# Editing a minibinder against an actinomycete CBS domain protein

A glutamate stands out at the site considered here, the lone acid among arginines and largely aliphatic helical surfaces. It belongs to the target, a CBS domain-containing protein from Actinomycetes, and faces a helical minibinder of 87 residues. All structures and binding effects below are model predictions, and experiments might show otherwise.

Target sequence: MRITDVINHKGSSVVTAGPDQDLAHLVRLLTEHNIGAVVIAGPDGSVAGIAGERDVVRALAAYGSEALSHPISDVMAAEVRTVAMDDDLTDVAASMTELRVRHMPVLVDSQLAAIVSIGDIVKEPHRRPAERDGVPDQLRARATCPHVTCLSDRIDG

Starting binder: GEDEFRELAEEIESFDGDDELYRAVLRVLLSMYRRIRERSDGDPELRARAKEEFKESLEIARRAFDDAEGDDAEDILDRIYEAFMAA

The binder docks through helices 2 and 3. Both chains have a Glu53: the target's pairs with binder Arg35, while the binder's faces target arginines. Each round edits the running best, initially the starting binder, and is compared with it. Edits are discarded unless described as kept.

## Round 1: p.Glu53Ser

Serine replaces binder Glu53, which forms salt bridges from helix 3 to target Arg54 and Arg102. What follows is a large predicted impairment of binding. No reliable pose emerges, probably because a short, neutral side chain cannot balance the arginines' charge.

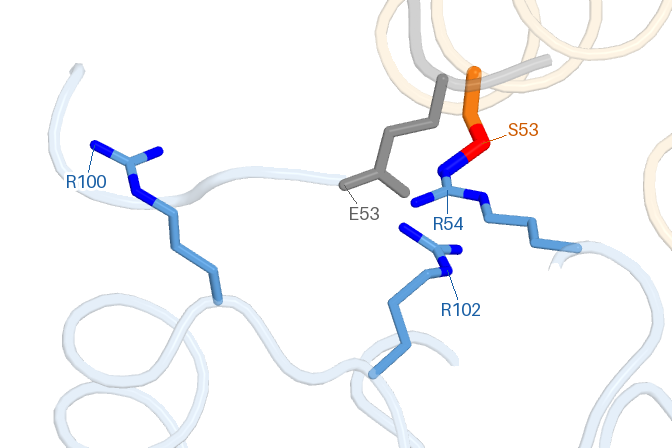
Binder p.Glu53Ser near target Arg54, Arg100 and Arg102, with the old side chain gray, the new one orange and target residues blue. Here and below, any dashes link polar atoms that lie close in one sampled model; the discussion ignores those that don't recur across predictions.

## Round 2: p.Arg49Ser/p.Ala61Ser/p.Phe65Tyr

On binder helix 3, Arg49 rests against the like-charged target Arg100, Ala61 grazes target Val57 and Leu60, and Phe65 contacts that same leucine. The triple variant is predicted to reduce affinity. The pose shifts and binder Ser49 hydrogen-bonds to target Arg102, while the other positions retain their partners. Added hydroxyls beside a hydrophobic patch may outweigh any relief of repulsion, but no edit is isolated.

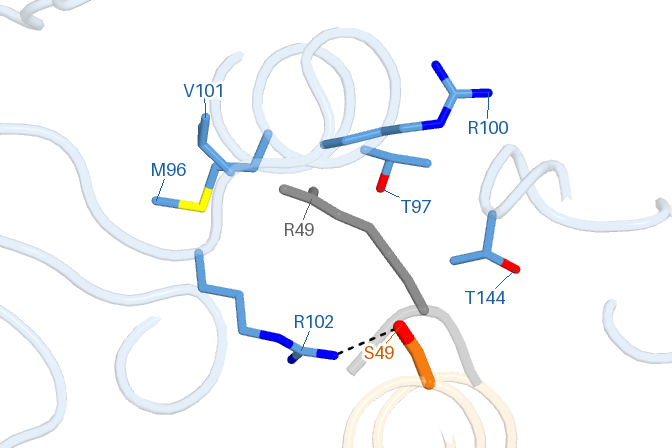
Binder p.Arg49Ser near target Arg100 and Arg102.

## Round 3: p.Arg39Lys/p.Ser57His/p.Ala61Ser

Binder loop residue Arg39 touches target Gly119, near the positive target Lys123. Binder Ser57 meets target Val57, and binder Ala61 brushes target Val57 and Leu60. Modelled binding after these edits is sharply reduced, with no dependable pose. Histidine may crowd the valine, though any of the edits could contribute.

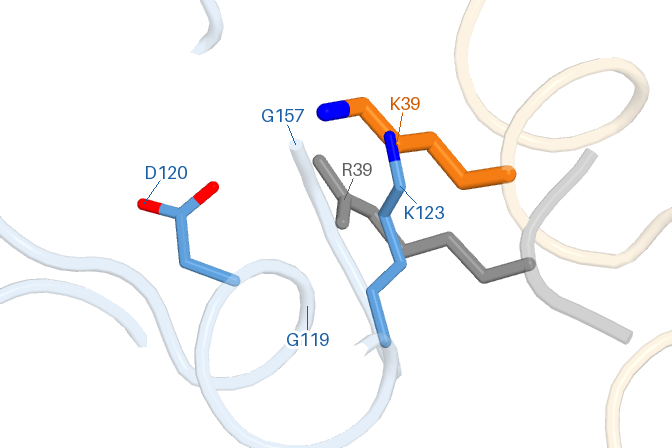
Binder p.Arg39Lys near target Gly119, Asp120 and Lys123.

## Round 4: p.Gly42Glu

Binder Gly42 lies in the loop before helix 3, without steady target contact. Checked computationally, glutamate here looks like an upgrade, and it is kept in the running best. The pose shifts, but the new residue has no steady partner either, so direct contacts do not explain the gain.

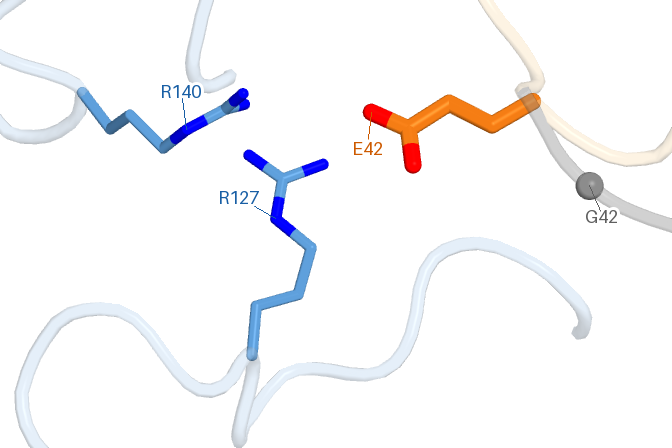
Binder p.Gly42Glu with target Arg127 and Arg140.

## Round 5: p.Ala24Pro/p.Asp41Met/p.Glu53Pro

Binder Ala24, on helix 2, nestles against target Val27 and Leu68. Binder Asp41 skims target Val122 from the loop, and binder Glu53 bridges target Arg54 and Arg102. Predicted binding is far down, and the complex cannot be placed confidently. Proline disrupts helical hydrogen bonding and here enters both interface helices, plausibly compounding the loss of the salt bridges.

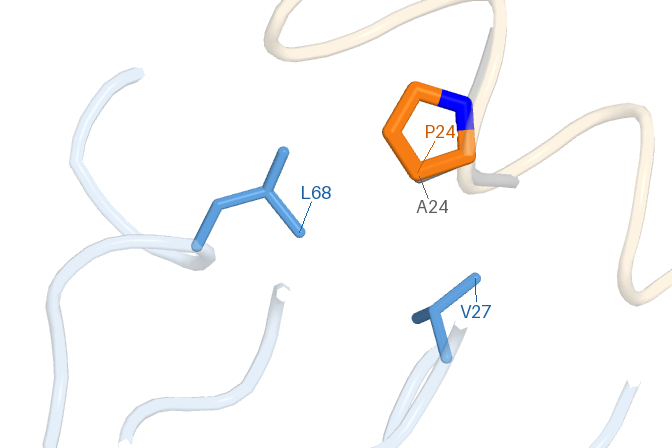
Binder p.Ala24Pro near target Val27 and Leu68, with the variant laid onto the earlier pose.

## Round 6: p.Glu53Ser

Binder Glu53, still paired with target Arg54 and Arg102, becomes serine in the design carrying Glu42. The computed result is severe impairment. In a shifted pose, the serine hydrogen-bonds to target Arg54, apparently a poor substitute for charge pairing.

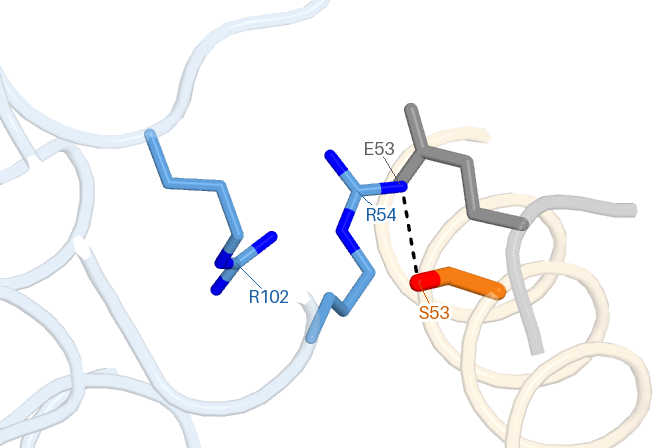
Binder p.Glu53Ser near target Arg54 and Arg102.

## Round 7: p.Leu29Lys/p.Arg35Leu/p.Glu42Leu

On binder helix 2, Leu29 lightly touches target Val57, while Arg35 lies against target Ile35 and forms a salt bridge with target Glu53. Binder Glu42 has no steady partner. The variant is expected to lower affinity greatly and yields no trustworthy pose. The lost bridge, a charge beside the valine and removal of Glu42 are all possible causes.

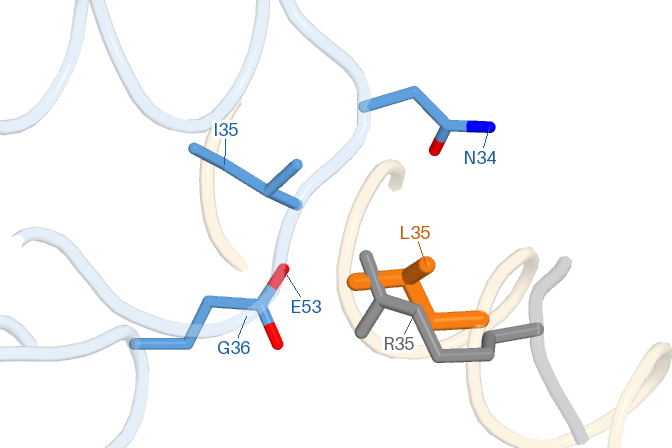
Binder p.Arg35Leu near target Asn34, Ile35 and Glu53, with the variant laid onto the earlier pose.

## Round 8: p.Ile60Trp

Tryptophan replaces binder Ile60, which rests on target Val57 from helix 3. Predicted binding is reduced. The indole spreads across target Arg54, Val57 and Arg58, but binder Leu21 and Ala24 lose target Leu68. Although other contacts form, the ring seems to disturb the seating of helix 2.

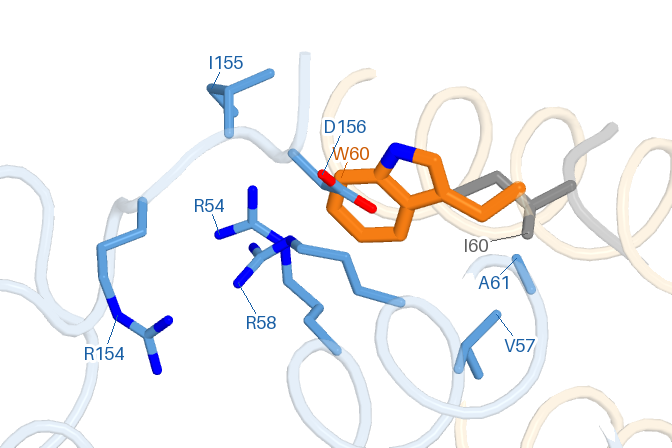
Binder p.Ile60Trp near target Arg54, Val57, Arg58 and Ala61.

## Round 9: p.Ile60Phe

The same binder isoleucine, against target Val57, becomes phenylalanine. In the model, this looks like a major downgrade. The pose shifts, the ring meets target Ala61 instead, and binder Leu21 and Ala64 lose target Leu68 and Leu60, respectively. Since the larger tryptophan costs less, shape probably matters as well as bulk.

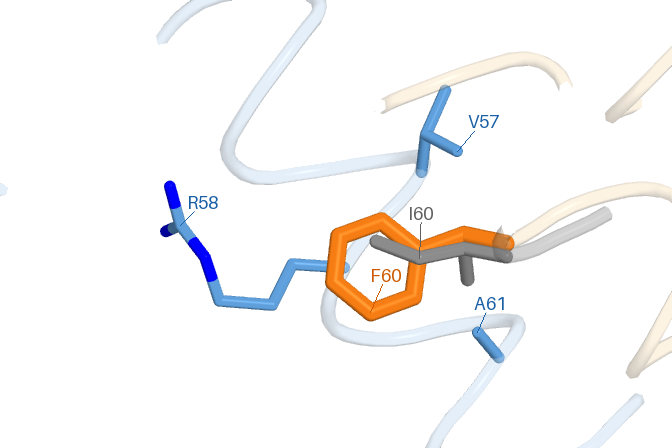
Binder p.Ile60Phe near target Val57, Arg58 and Ala61.

## Round 10: p.Arg35Tyr

Tyrosine replaces binder Arg35, the partner of target Ile35 and Glu53. Computed binding is steeply down, with no settled pose. Like leucine in round 7, tyrosine lacks a positive charge, and this isolated edit suggests that the salt bridge anchors the complex.

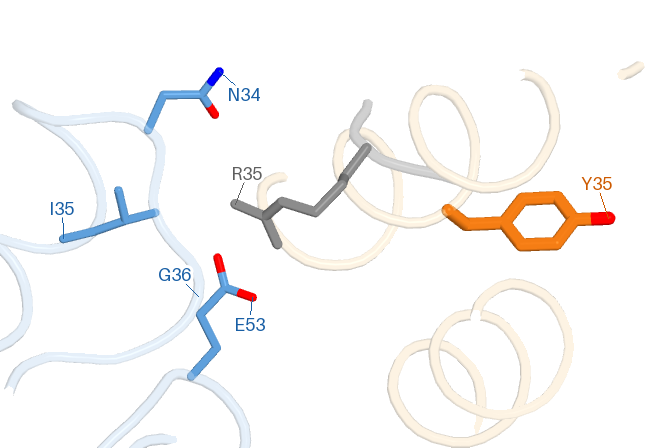
Binder p.Arg35Tyr near target Asn34, Ile35 and Glu53, with the variant laid onto the earlier pose.

## Round 11: p.Leu46Ser

Binder Leu46, early in helix 3, covers target Ile118 and Val122. Changing it to serine brings a predicted impairment. Serine only grazes target Arg102 and Ile118, and binder Arg49 comes close to the like-charged target Arg100. Lost hydrophobic burial is the likely cost.

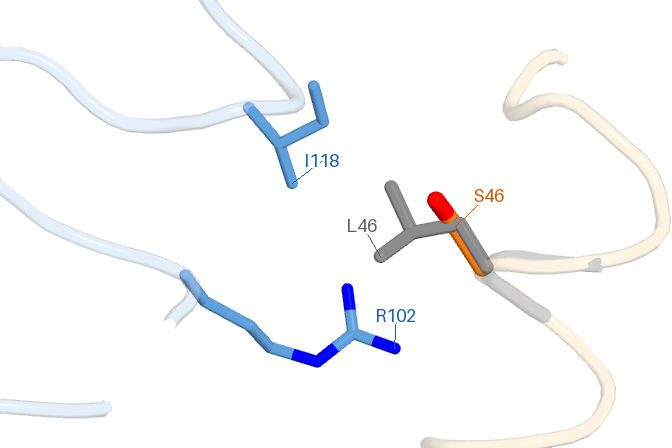
Binder p.Leu46Ser near target Arg102 and Ile118, with the old binder laid onto the new pose.

## Round 12: p.Ala24Pro/p.Leu29Glu/p.Ala64Glu

Binder Ala24 contacts target Val27 and Leu68, binder Leu29 brushes target Val57, and binder Ala64 sits against target Leu60. The variant is modelled as strongly affinity-reducing, and its placement is unresolved. A helical proline and acids facing hydrocarbon could each be harmful, but their effects cannot be separated.

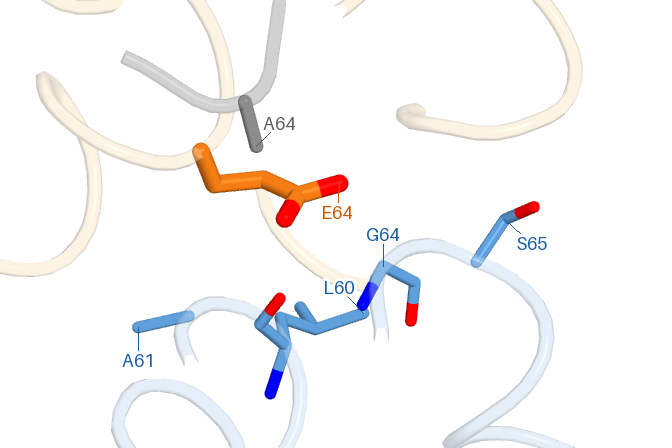
Binder p.Ala64Glu near target Leu60, Ala61, Gly64 and Ser65.

## Round 13: p.Met32Gln/p.Arg39Asp/p.Ser57Asn

Binder Met32, on helix 2, lies against target Glu53, binder Arg39 now lacks steady contact, and binder Ser57 touches target Val57. Predicted binding improves, and all three edits are kept.

Binder Gln32 stays on target Glu53, binder Asp39 has no steady partner, and binder Asn57 reaches target Arg54 as well as Val57. Binder Ser31 moves its hydrogen bond from target Glu53 to Asn34, while binder Glu53 leaves target Arg54. Amides may suit these charged surroundings, although no single edit can be credited.

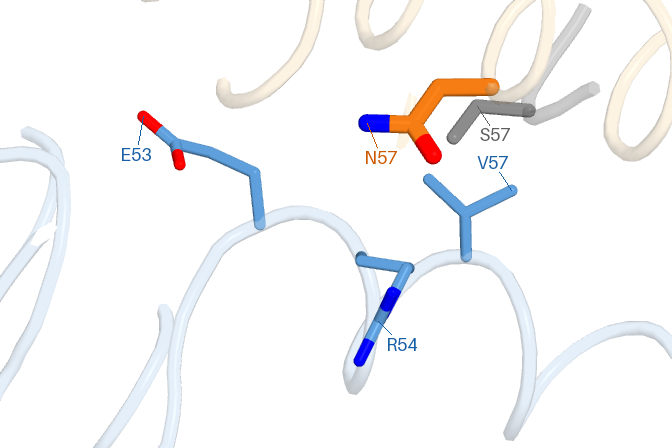
Binder p.Ser57Asn near target Glu53, Arg54 and Val57.

## Round 14: p.Glu53Ser

Serine again replaces binder Glu53, which now only skims target Arg102. On computation, this looks like a downgrade. Serine finds no steady partner, and binder Arg35 loses a hydrogen bond to the backbone of target Ile35. The penalty is smaller than before, consistent with an acid that is less engaged but still useful near arginines.

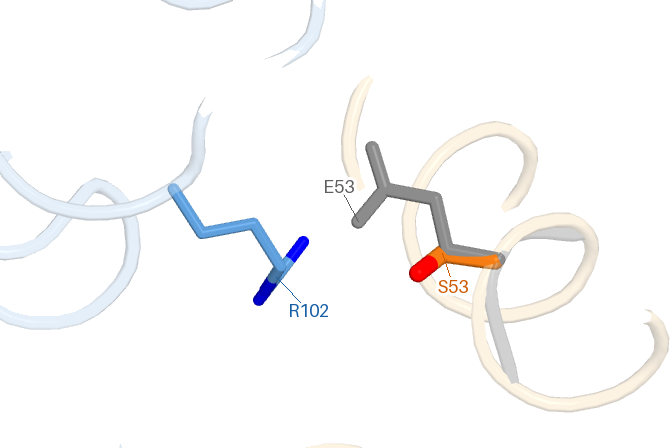
Binder p.Glu53Ser near target Arg102, with the old binder laid onto the new pose.

## Round 15: p.Leu21Ala

Alanine replaces binder Leu21, which contacts target Leu60, Ser65, Ala67 and Leu68 from helix 2. Predicted binding is up, and the edit is kept. Alanine retains target Ser65 and Leu68, the pose shifts, and binder Ala64 gains target Ala61. A shorter side chain may let the helices settle more comfortably.

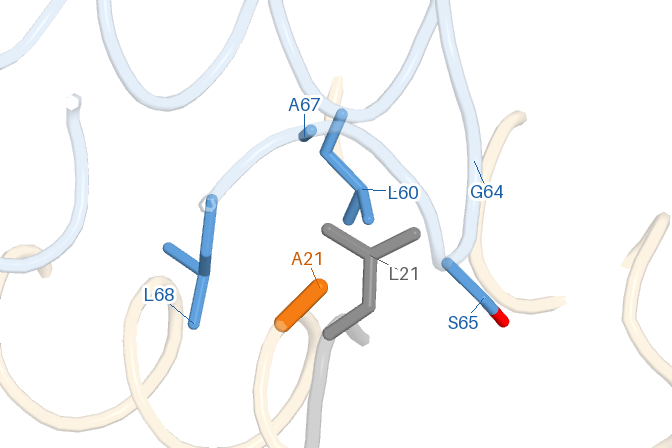
Binder p.Leu21Ala near target Leu60, Ser65, Ala67 and Leu68.

## Round 16: p.Asp78Leu

Binder Asp78, on helix 4, has no steady target contact. Changing it to leucine is predicted to impair binding. The pose shifts, yet leucine also finds no partner, leaving the loss unexplained by contacts.

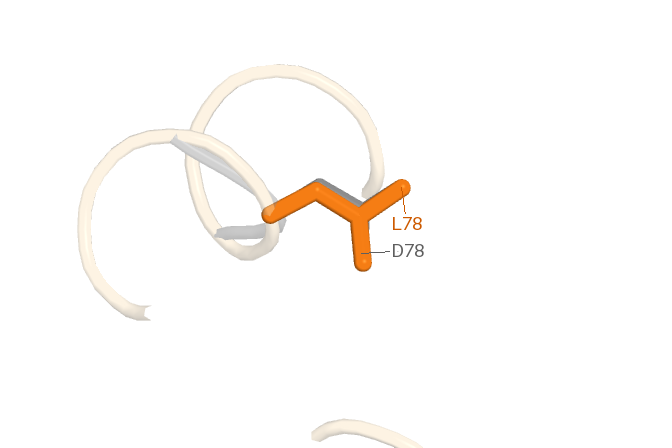
Binder p.Asp78Leu, with the old binder laid onto the new pose and no target residue close enough to draw.

## Round 17: p.Ala21Val

Valine replaces binder Ala21, which touches target Ser65 and Leu68. The variant is predicted to be roughly affinity-neutral, so alanine stays. Valine adds target Leu60 to those contacts in a shifted pose, suggesting that there is room for it but little to gain.

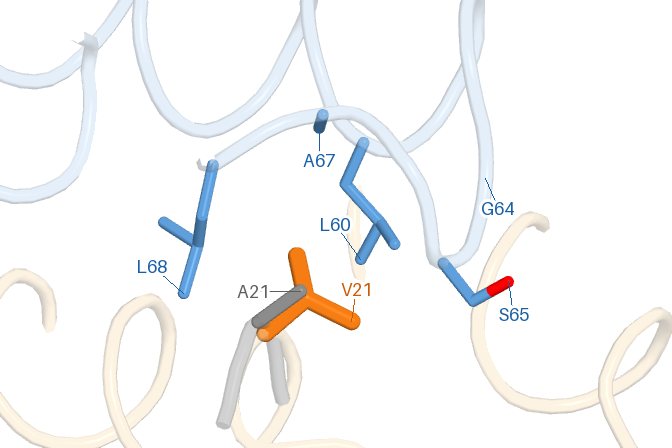
Binder p.Ala21Val near target Leu60, Ser65 and Leu68.

## What the target asks of a binder

The best design comes from round 15 and carries p.Leu21Ala/p.Met32Gln/p.Arg39Asp/p.Gly42Glu/p.Ser57Asn. It is predicted to bind far better than the starting binder, with a confidently modelled interface.

Final binder: GEDEFRELAEEIESFDGDDEAYRAVLRVLLSQYRRIREDSDEDPELRARAKEEFKENLEIARRAFDDAEGDDAEDILDRIYEAFMAA

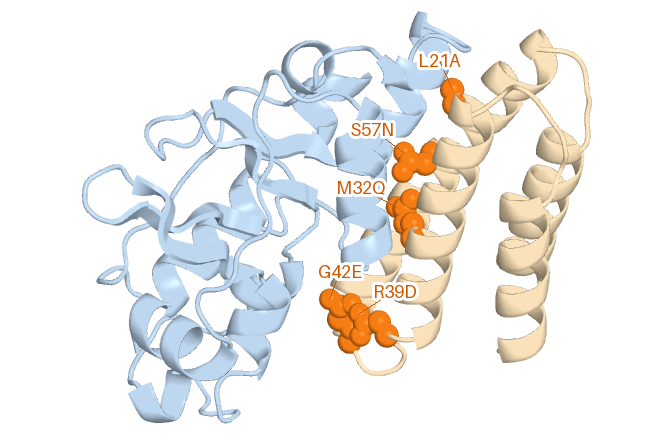
The final complex, with the target pale blue, the binder pale orange and side chains that differ from the start as orange spheres.

The predictions favor compact nonpolar side chains over the target's Val27, Val57, Leu60 and Leu68. Binder Ala24, Val25, Val28, Leu29, Ile60 and Ala64 supply this surface, with Tyr22 and Phe65 also meeting target Leu60. Binder position 21 does best with alanine or valine, and position 46 prefers leucine to serine against target Ile118.

In the polar region, the models favor binder Arg35 opposite target Glu53, and an acid at binder position 53 near the target's arginines. Binder Ser31 hydrogen-bonds to target Asn34, while Gln32, Asp39 and Asn57 are supported only as a set. Binder Glu42 and Asp78 are preferred despite lacking steady contacts.

The clearest things to avoid in the binder are aromatic rings at position 60 and loss of charge at 35 or 53. Helical prolines and charges facing the hydrophobic patch also appear unfavorable, though they are tested only in combination with other edits.